A tryptophan lies on a strand of the target, a bacterial CopC domain-containing protein, beside a short acidic loop. The binder modelled against this site is an antibody Fv, with its heavy and light chains each numbered sequentially. All structures and binding outcomes described here come from computation rather than experiment.

Target: MKKVGWALALALLTGTALAGPIASAVPHFALQASDPEADATVSEVREVRLWFSQVPQEGSALIRLVGPSGDLIETGELQSDPHDGRVVFVTLETPLGNGDYTVRWRGIGDDGHVVRGEFGFTVSAER

Starting binder: VH: QVQLVQSGAEVKKPGSSVKVSCKTSGGTDSFLSINWVRQAPGQGPEWMGRVDSVIDRINYAQKFQGRITITADKSTSTAYMELSSLTSEDTAIYYCARTPPLTPASQLDYWGQGTLVTVSS VL: QSVLTQPPSASGTPGQRVTISCSGSSSNIGSKKVNWYQHLPGTAPKLLMSSNNKRPSGVPARFSGSKSGTSASLAISGLRSEDEADYYCASGDSSGSHVVFGGGTKLTVL

Co-folded model of the target and the binder:
Amino acid sequence: MKKVGWALALALLTGTALAGPIASAVPHFALQASDPEADATVSEVREVRLWFSQVPQEGSALIRLVGPSGDLIETGELQSDPHDGRVVFVTLETPLGNGDYTVRWRGIGDDGHVVRGEFGFTVSAER
Amino acid sequence: QVQLVQSGAEVKKPGSSVKVSCKTSGGTDSFLSINWVRQAPGQGPEWMGRVDSVIDRINYAQKFQGRITITADKSTSTAYMELSSLTSEDTAIYYCARTPPLTPASQLDYWGQGTLVTVSS
Amino acid sequence: QSVLTQPPSASGTPGQRVTISCSGSSSNIGSKKVNWYQHLPGTAPKLLMSSNNKRPSGVPARFSGSKSGTSASLAISGLRSEDEADYYCASGDSSGSHVVFGGGTKLTVL
Repeated sequence: MKKVGWALALALLTGTALAGPIASAVPHFALQASDPEADATVSEVREVRLWFSQVPQEGSALIRLVGPSGDLIETGELQSDPHDGRVVFVTLETPLGNGDYTVRWRGIGDDGHVVRGEFGFTVSAER
Repeated sequence: QVQLVQSGAEVKKPGSSVKVSCKTSGGTDSFLSINWVRQAPGQGPEWMGRVDSVIDRINYAQKFQGRITITADKSTSTAYMELSSLTSEDTAIYYCARTPPLTPASQLDYWGQGTLVTVSS
Repeated sequence: QSVLTQPPSASGTPGQRVTISCSGSSSNIGSKKVNWYQHLPGTAPKLLMSSNNKRPSGVPARFSGSKSGTSASLAISGLRSEDEADYYCASGDSSGSHVVFGGGTKLTVL
């Protein structure tokens, strides 16, 4: 009696509540901005920061930095901005040398699909 | 499809200011980075500045620094450009244009129809 | 006094190939990507070519772009009367945050 009543009530509530609002309201997961910006030339980089359209699923966000020679650049662990979980970043303890860099990134949004991409920037330290 | 719609033509006196609006529609990423470009008669286009509404960053061309103010209203998906201390040399068509996400800042994929601003006494 | 230099005019007859040059410097075209815009009188400008040589969706294959050193070129093959327009090149400045334009080329189809 209690098990049947619970199951029926849950099915009715979850069915009606989930079908309408979730289907119409969920935006697509996307990268909206970065710092450094795509194709920018900068003199110094202390972090790579990404602004997503949604909060990525826990542990799903990744930032990798590839140097001018194709080598993976060591970064700190990925962090989320404490005031906005859509914003993630990695820090750099070692100054970047001059040259062209590639950021490779990924994340998983609310729909469970992996979204990934890359962009480049240039380091040109002033004299 | 992304669309940018600008406010109508204006006639201004020297020394006054003008404020042009640019409303975007047609996508969730249509209002992320809005540029302002003008073209005076017989001249090539001039980039004036850009607002990035995701990171709240504004860049101005040095020529207009001190006279230009670019703002964005995220709730209406509308960018504004205000130019003060007008002279006859500011007579031009003023365009807004979008930079798509993850592309070089110079890539302007959708443009408004233009707003003619005439400065005459 | 446009930062990038374009010829002020160009012309051709239907079916011909026309090229429009854009000359810059190491501070712009030499280190940054080039975009091209088509401007038909009475309409909004249109992105015609991005990232030196990438054709946006809806742009006919007869349009092509290239970049070499500090110069860029837009080529139009199989010229058509509807190609009569103003053409502008653009690039980022040395920082990549600002935009510089060419003076424009008025293309006439004879």

In the starting model, heavy Val54 and Ile55 rest against that tryptophan, target Trp51, and heavy Arg57 forms salt bridges with target Asp35 and Glu37. Heavy CDR-H3 reaches target Leu31, Gln32 and Asp39, while the light chain hydrogen-bonds to target Asp39 and Thr41. Each round is compared with the parent sequence, the best design up to that point.

## Round 1: light 33 and 96

With arginine in place of light Lys33 and methionine in place of light Gly96, the modelled complex appears far less stable than that of the parent sequence. Both original residues only graze target Asp39, and the variant cannot be placed reliably on the target. Larger side chains may crowd this edge of the acidic loop, but neither change is tested alone. Both are discarded.

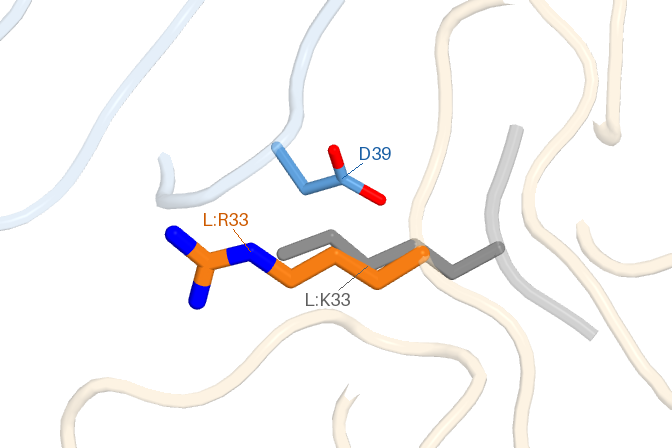
Arginine in place of light Lys33 near target Asp39, with the old side chain gray, the new one orange and target residues blue. The close-ups each come from a single predicted structure, whose polar contacts are dashed; a bond that most other predictions lack is treated as absent in the text.

## Round 2: heavy 101 and 102

Threonine in place of heavy Pro101, with lysine in place of heavy Leu102, shifts predicted binding very unfavorably. The proline sits against target Gln32 and the leucine against target Leu31, whereas the variant has no dependable bound arrangement. The pair removes a backbone constraint and puts a charge at a hydrophobic contact, and either could be costly. The parent sequence stands.

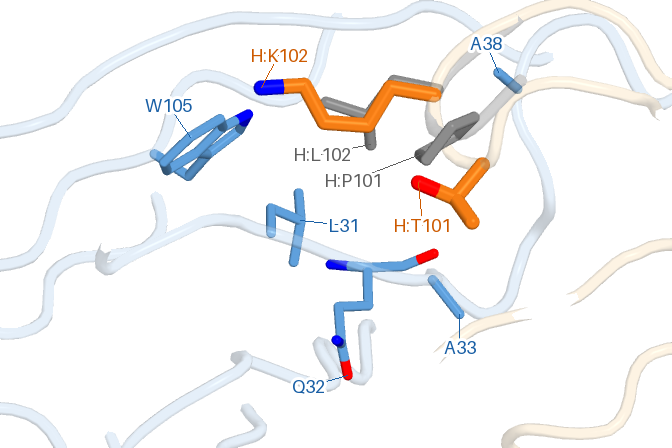
Threonine in place of heavy Pro101 and lysine in place of heavy Leu102, overlaid on the parent pose near target Leu31, Gln32 and Ala33.

## Round 3: light 32

By the model's reckoning, the variant with arginine in place of light Lys32 is a much weaker binder than the parent sequence. The lysine hydrogen-bonds to target Thr41 and to the backbone of target Asp39. With arginine, the model settles on no convincing complex. Since the positive charge is preserved, the likely problem is geometry: a broad, flat guanidinium group may not fit where a compact amine does. Lysine stays.

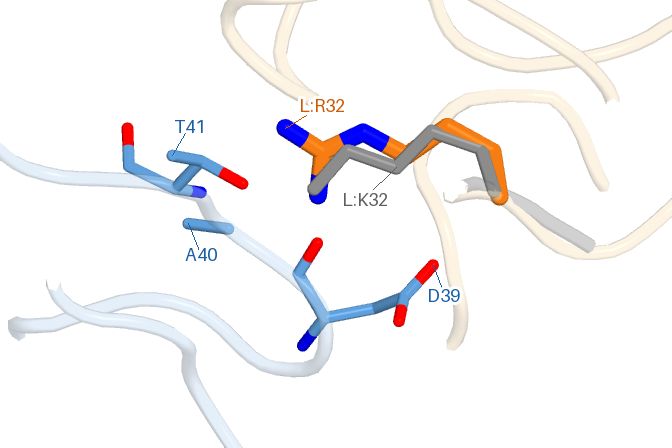
Arginine in place of light Lys32, overlaid on the parent pose beside target Asp39, Ala40 and Thr41.

## Round 4: heavy 54

On this prediction, leucine in place of heavy Val54 would make binding weaker. Valine nestles against target Gln32, Ala33 and Trp51, while leucine keeps Gln32 and Trp51 but loses Ala33. New contacts with target Glu37, from heavy Arg57 and light Ser97, do not compensate. The short, branched valine seems to fit this surface better and is retained.

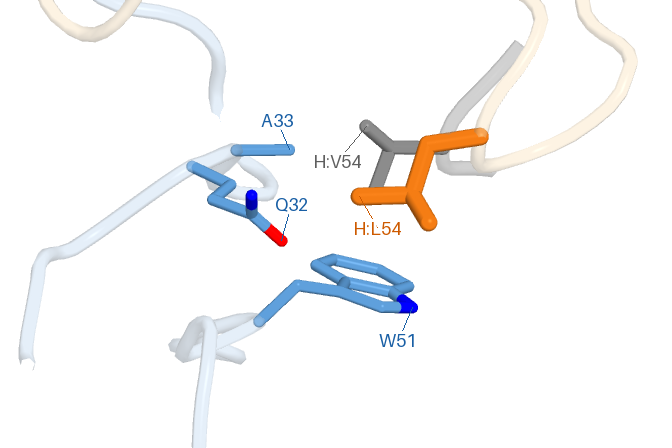
Leucine in place of heavy Val54, with target Gln32, Ala33 and Trp51.

## Round 5: heavy 101 and 104

Glutamine in place of heavy Pro101, together with tyrosine in place of heavy Pro104, probably gives a far worse binder in the computed comparison. The prolines lie against target Gln32 and Asp39, respectively, and the variant's position on the target is uncertain. Proline restricts the backbone, so losing both may alter the shape of CDR-H3, although their separate effects are unresolved. Neither change is kept.

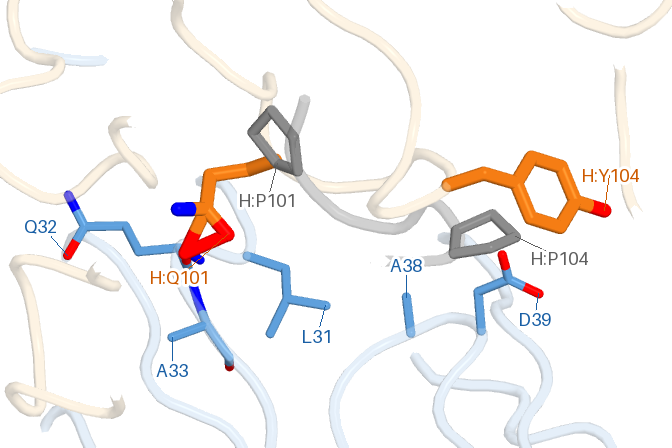
Glutamine in place of heavy Pro101 and tyrosine in place of heavy Pro104, near target Leu31, Gln32, Ala38 and Asp39.

## Round 6: heavy 52

For histidine in place of heavy Asp52, the conclusion is that predicted binding improves. The aspartate holds a negative charge close to target Glu37. Histidine, which is mostly neutral, only brushes target Gln32, Ala33 and Glu37, so the gain plausibly comes from relieving repulsion more than from new contact. His52 enters the parent sequence.

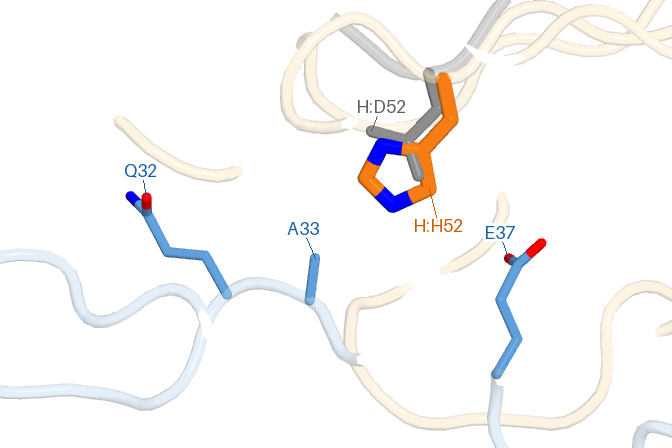
Histidine in place of heavy Asp52, with target Gln32, Ala33 and Glu37.

## Round 7: heavy 103 and light 95

Carrying valine in place of heavy Thr103 and threonine in place of light Ser95, the modelled complex appears more stable than that of the parent sequence. Heavy 103 makes glancing contact with target Ala38 both before and after, and light 95 keeps its backbone-to-backbone hydrogen bond with target Thr41. The contacts do not explain the gain, and neither change can be credited alone. Both are carried forward.

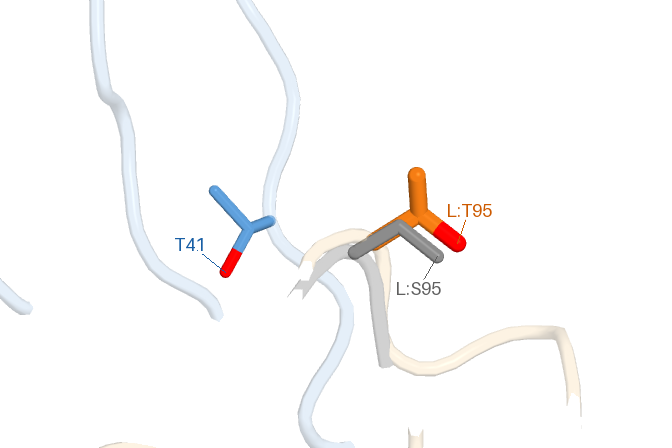
Threonine in place of light Ser95, beside target Thr41.

## Round 8: heavy 57 and light 96

Lysine in place of heavy Arg57 and glutamate in place of light Gly96, when introduced into the parent sequence, shift predicted binding sharply for the worse. Arginine bridges target Asp35 and Glu37, but lysine pairs only with Glu37. The new glutamate, where glycine merely skirted target Asp39, brings a like charge near Glu37. The backbone bond between light Thr95 and target Thr41 also disappears. Any of these could contribute, and both changes are dropped.

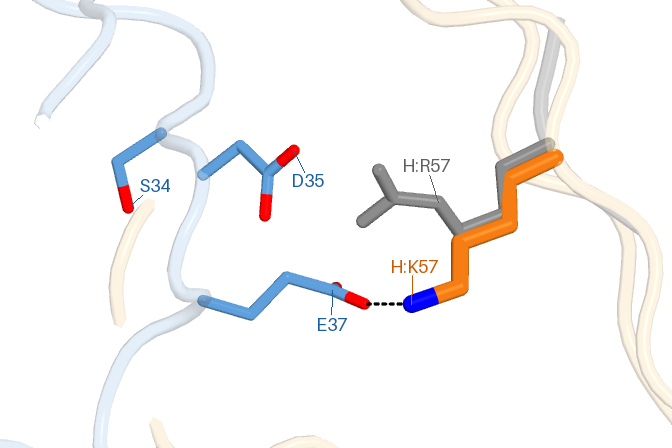
Lysine in place of heavy Arg57, with target Ser34, Asp35 and Glu37.

## Round 9: heavy 32

The variant with tyrosine in place of heavy Leu32 is, by the model's estimate, a far weaker binder than the parent sequence. Leucine leans on target Gln32, while tyrosine makes no consistent contact. Heavy Phe31 now meets target Gln32, Ala33 and Trp51, but heavy Val54 loses Trp51 and heavy Arg57 loses its salt bridge to target Asp35. The bulky ring apparently rearranges CDR-H1 at the expense of CDR-H2. Leucine remains.

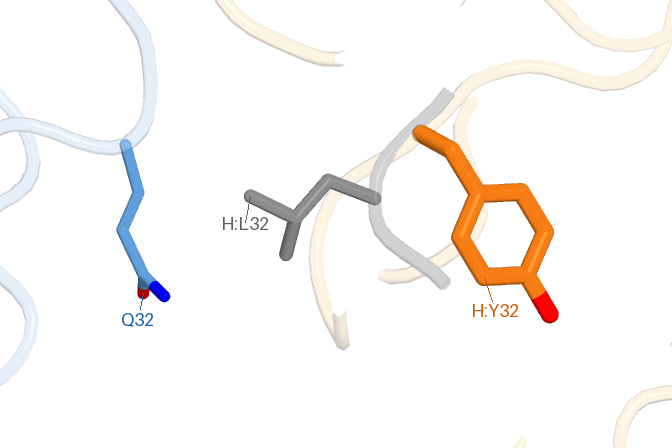
Tyrosine in place of heavy Leu32, near target Gln32.

## Round 10: heavy 32 and 55

Alanine in place of heavy Leu32, combined with arginine in place of heavy Ile55, is expected to make binding much weaker. The original residues cover target Gln32 and Trp51, and the variant yields no trustworthy placement. Alanine offers little surface, and arginine may be a poor substitute for compact hydrophobic contact with the tryptophan, but the effects cannot be separated. The parent sequence is unchanged.

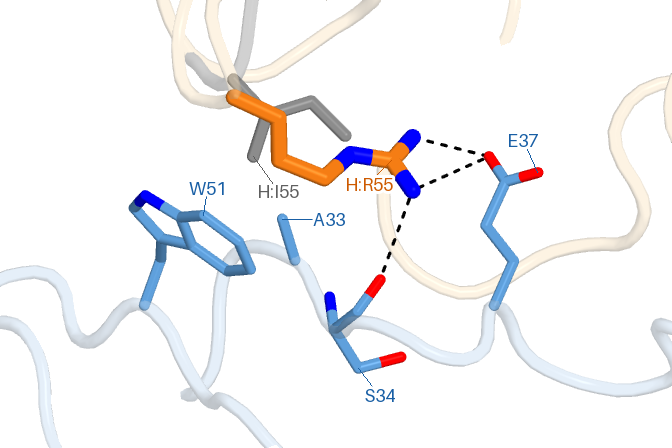
Arginine in place of heavy Ile55, with target Ala33, Ser34, Glu37 and Trp51.

## Round 11: heavy 54

Glutamine in place of heavy Val54 is modelled as a probably worse binder. Valine fits against target Gln32 and Trp51, whereas glutamine leaves the tryptophan and only skims target Gln32 and Arg86. Added contacts of heavy His52 with target Ala33 and heavy Arg57 with target Glu37 do not offset this. Together with round 4, this suggests a position that needs both small size and hydrophobicity. Valine is kept.

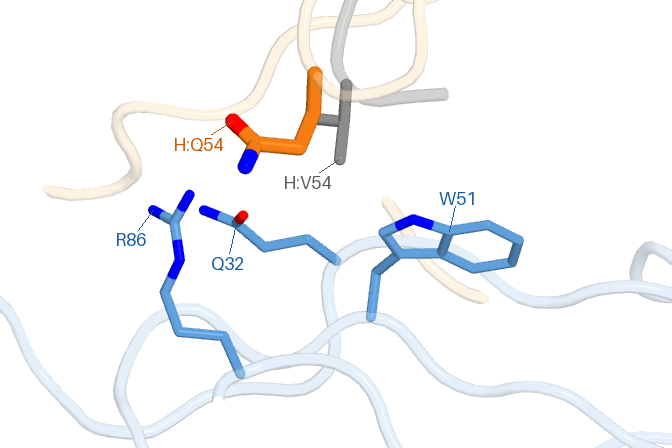
Glutamine in place of heavy Val54, with target Gln32, Trp51 and Arg86.

## Round 12: heavy 101

With leucine in place of heavy Pro101, predicted binding deteriorates greatly. In the current parent sequence the proline only lightly touches target Leu31 and Gln32, and leucine actually makes fuller contact with Gln32, so contacts do not account for the loss. A role for proline in shaping CDR-H3 would fit this result as well as rounds 2 and 5. Proline stays.

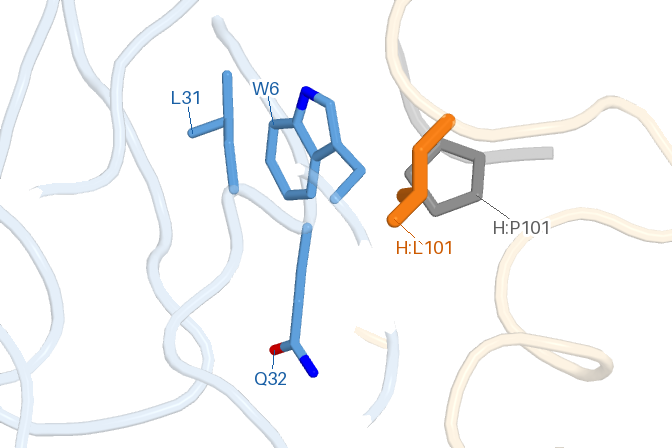
Leucine in place of heavy Pro101, near target Leu31 and Gln32.

## Round 13: light 97

With leucine in place of light Ser97, the computed complex appears more stable than that of the parent sequence. Serine has no persistent target contact, while leucine lies against target Glu37 and Ala40. It probably covers nonpolar surface, such as the alanine methyl and the glutamate's carbon stem, without adding charge. Leu97 joins the parent sequence.

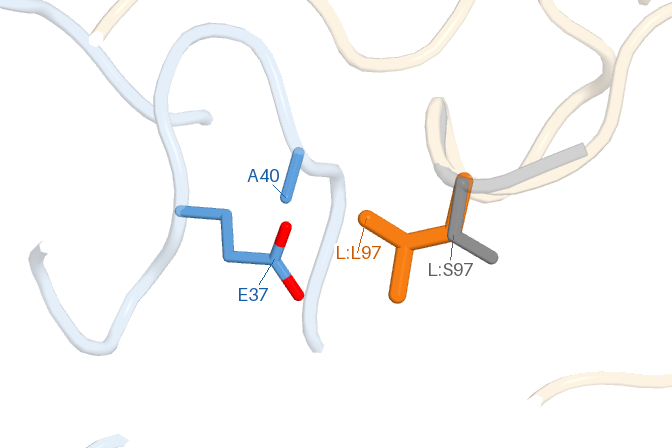
Leucine in place of light Ser97, with target Glu37 and Ala40.

## Round 14: heavy 29 and light 33

Asparagine in place of heavy Asp29, with tryptophan in place of light Lys33, shifts predicted binding unfavorably. Asparagine turns a marginal contact with target Gln32 into a hydrogen bond, and tryptophan, like lysine, only grazes target Asp39. These contacts leave the decline unexplained. Losing a positive charge near the acidic loop may matter, but that change is not isolated. Neither is adopted.

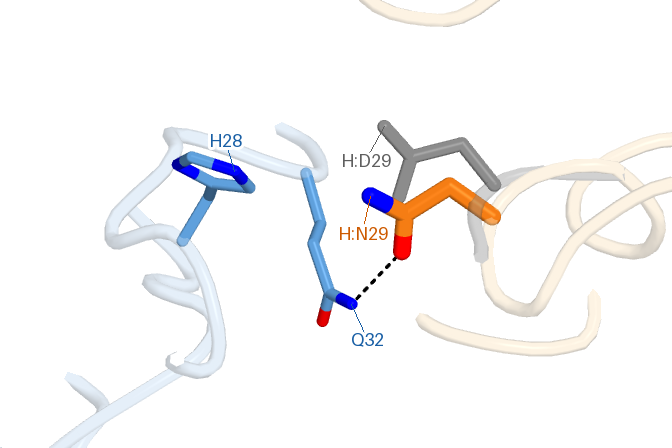
Asparagine in place of heavy Asp29, with target His28 and Gln32.

## Final design and site preferences

The best design is that of round 13, which carries heavy His52 and Val103 and light Thr95 and Leu97. It is predicted to bind far better than the starting design, with a confidently modelled interface in which heavy Arg50 also forms a salt bridge with target Glu37.

Final binder: VH: QVQLVQSGAEVKKPGSSVKVSCKTSGGTDSFLSINWVRQAPGQGPEWMGRVHSVIDRINYAQKFQGRITITADKSTSTAYMELSSLTSEDTAIYYCARTPPLVPASQLDYWGQGTLVTVSS VL: QSVLTQPPSASGTPGQRVTISCSGSSSNIGSKKVNWYQHLPGTAPKLLMSSNNKRPSGVPARFSGSKSGTSASLAISGLRSEDEADYYCASGDSTGLHVVFGGGTKLTVL

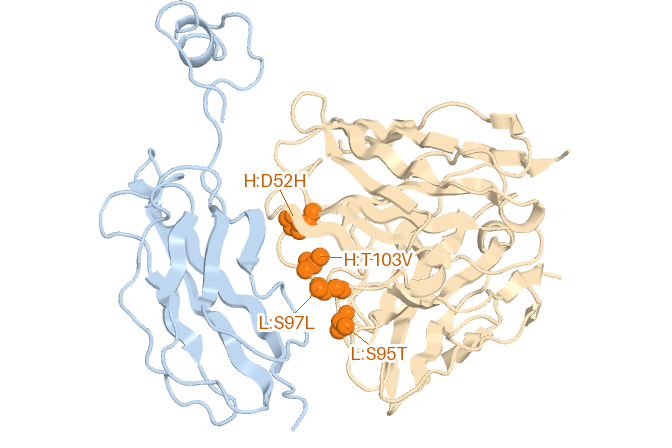
The final complex, with the target pale blue, the binder pale orange and side chains that differ from the start as orange spheres.

Around target Leu31, Ala33 and Trp51, the predictions favor aliphatic side chains: valine at heavy 54, isoleucine at heavy 55 and leucine at heavy 102. They also favor keeping heavy Leu32 and the CDR-H3 prolines, most clearly Pro101. At the acidic loop they favor arginine at heavy 57, spanning target Asp35 and Glu37, histidine over aspartate at heavy 52, and leucine at light 97. Target Asp39 and Thr41 are best met by lysine at light 32, with the backbone of light 94 and 95 bonding to Thr41. The predictions argue against negative charge near target Glu37, longer side chains at heavy 54, and assuming that lysine and arginine are interchangeable.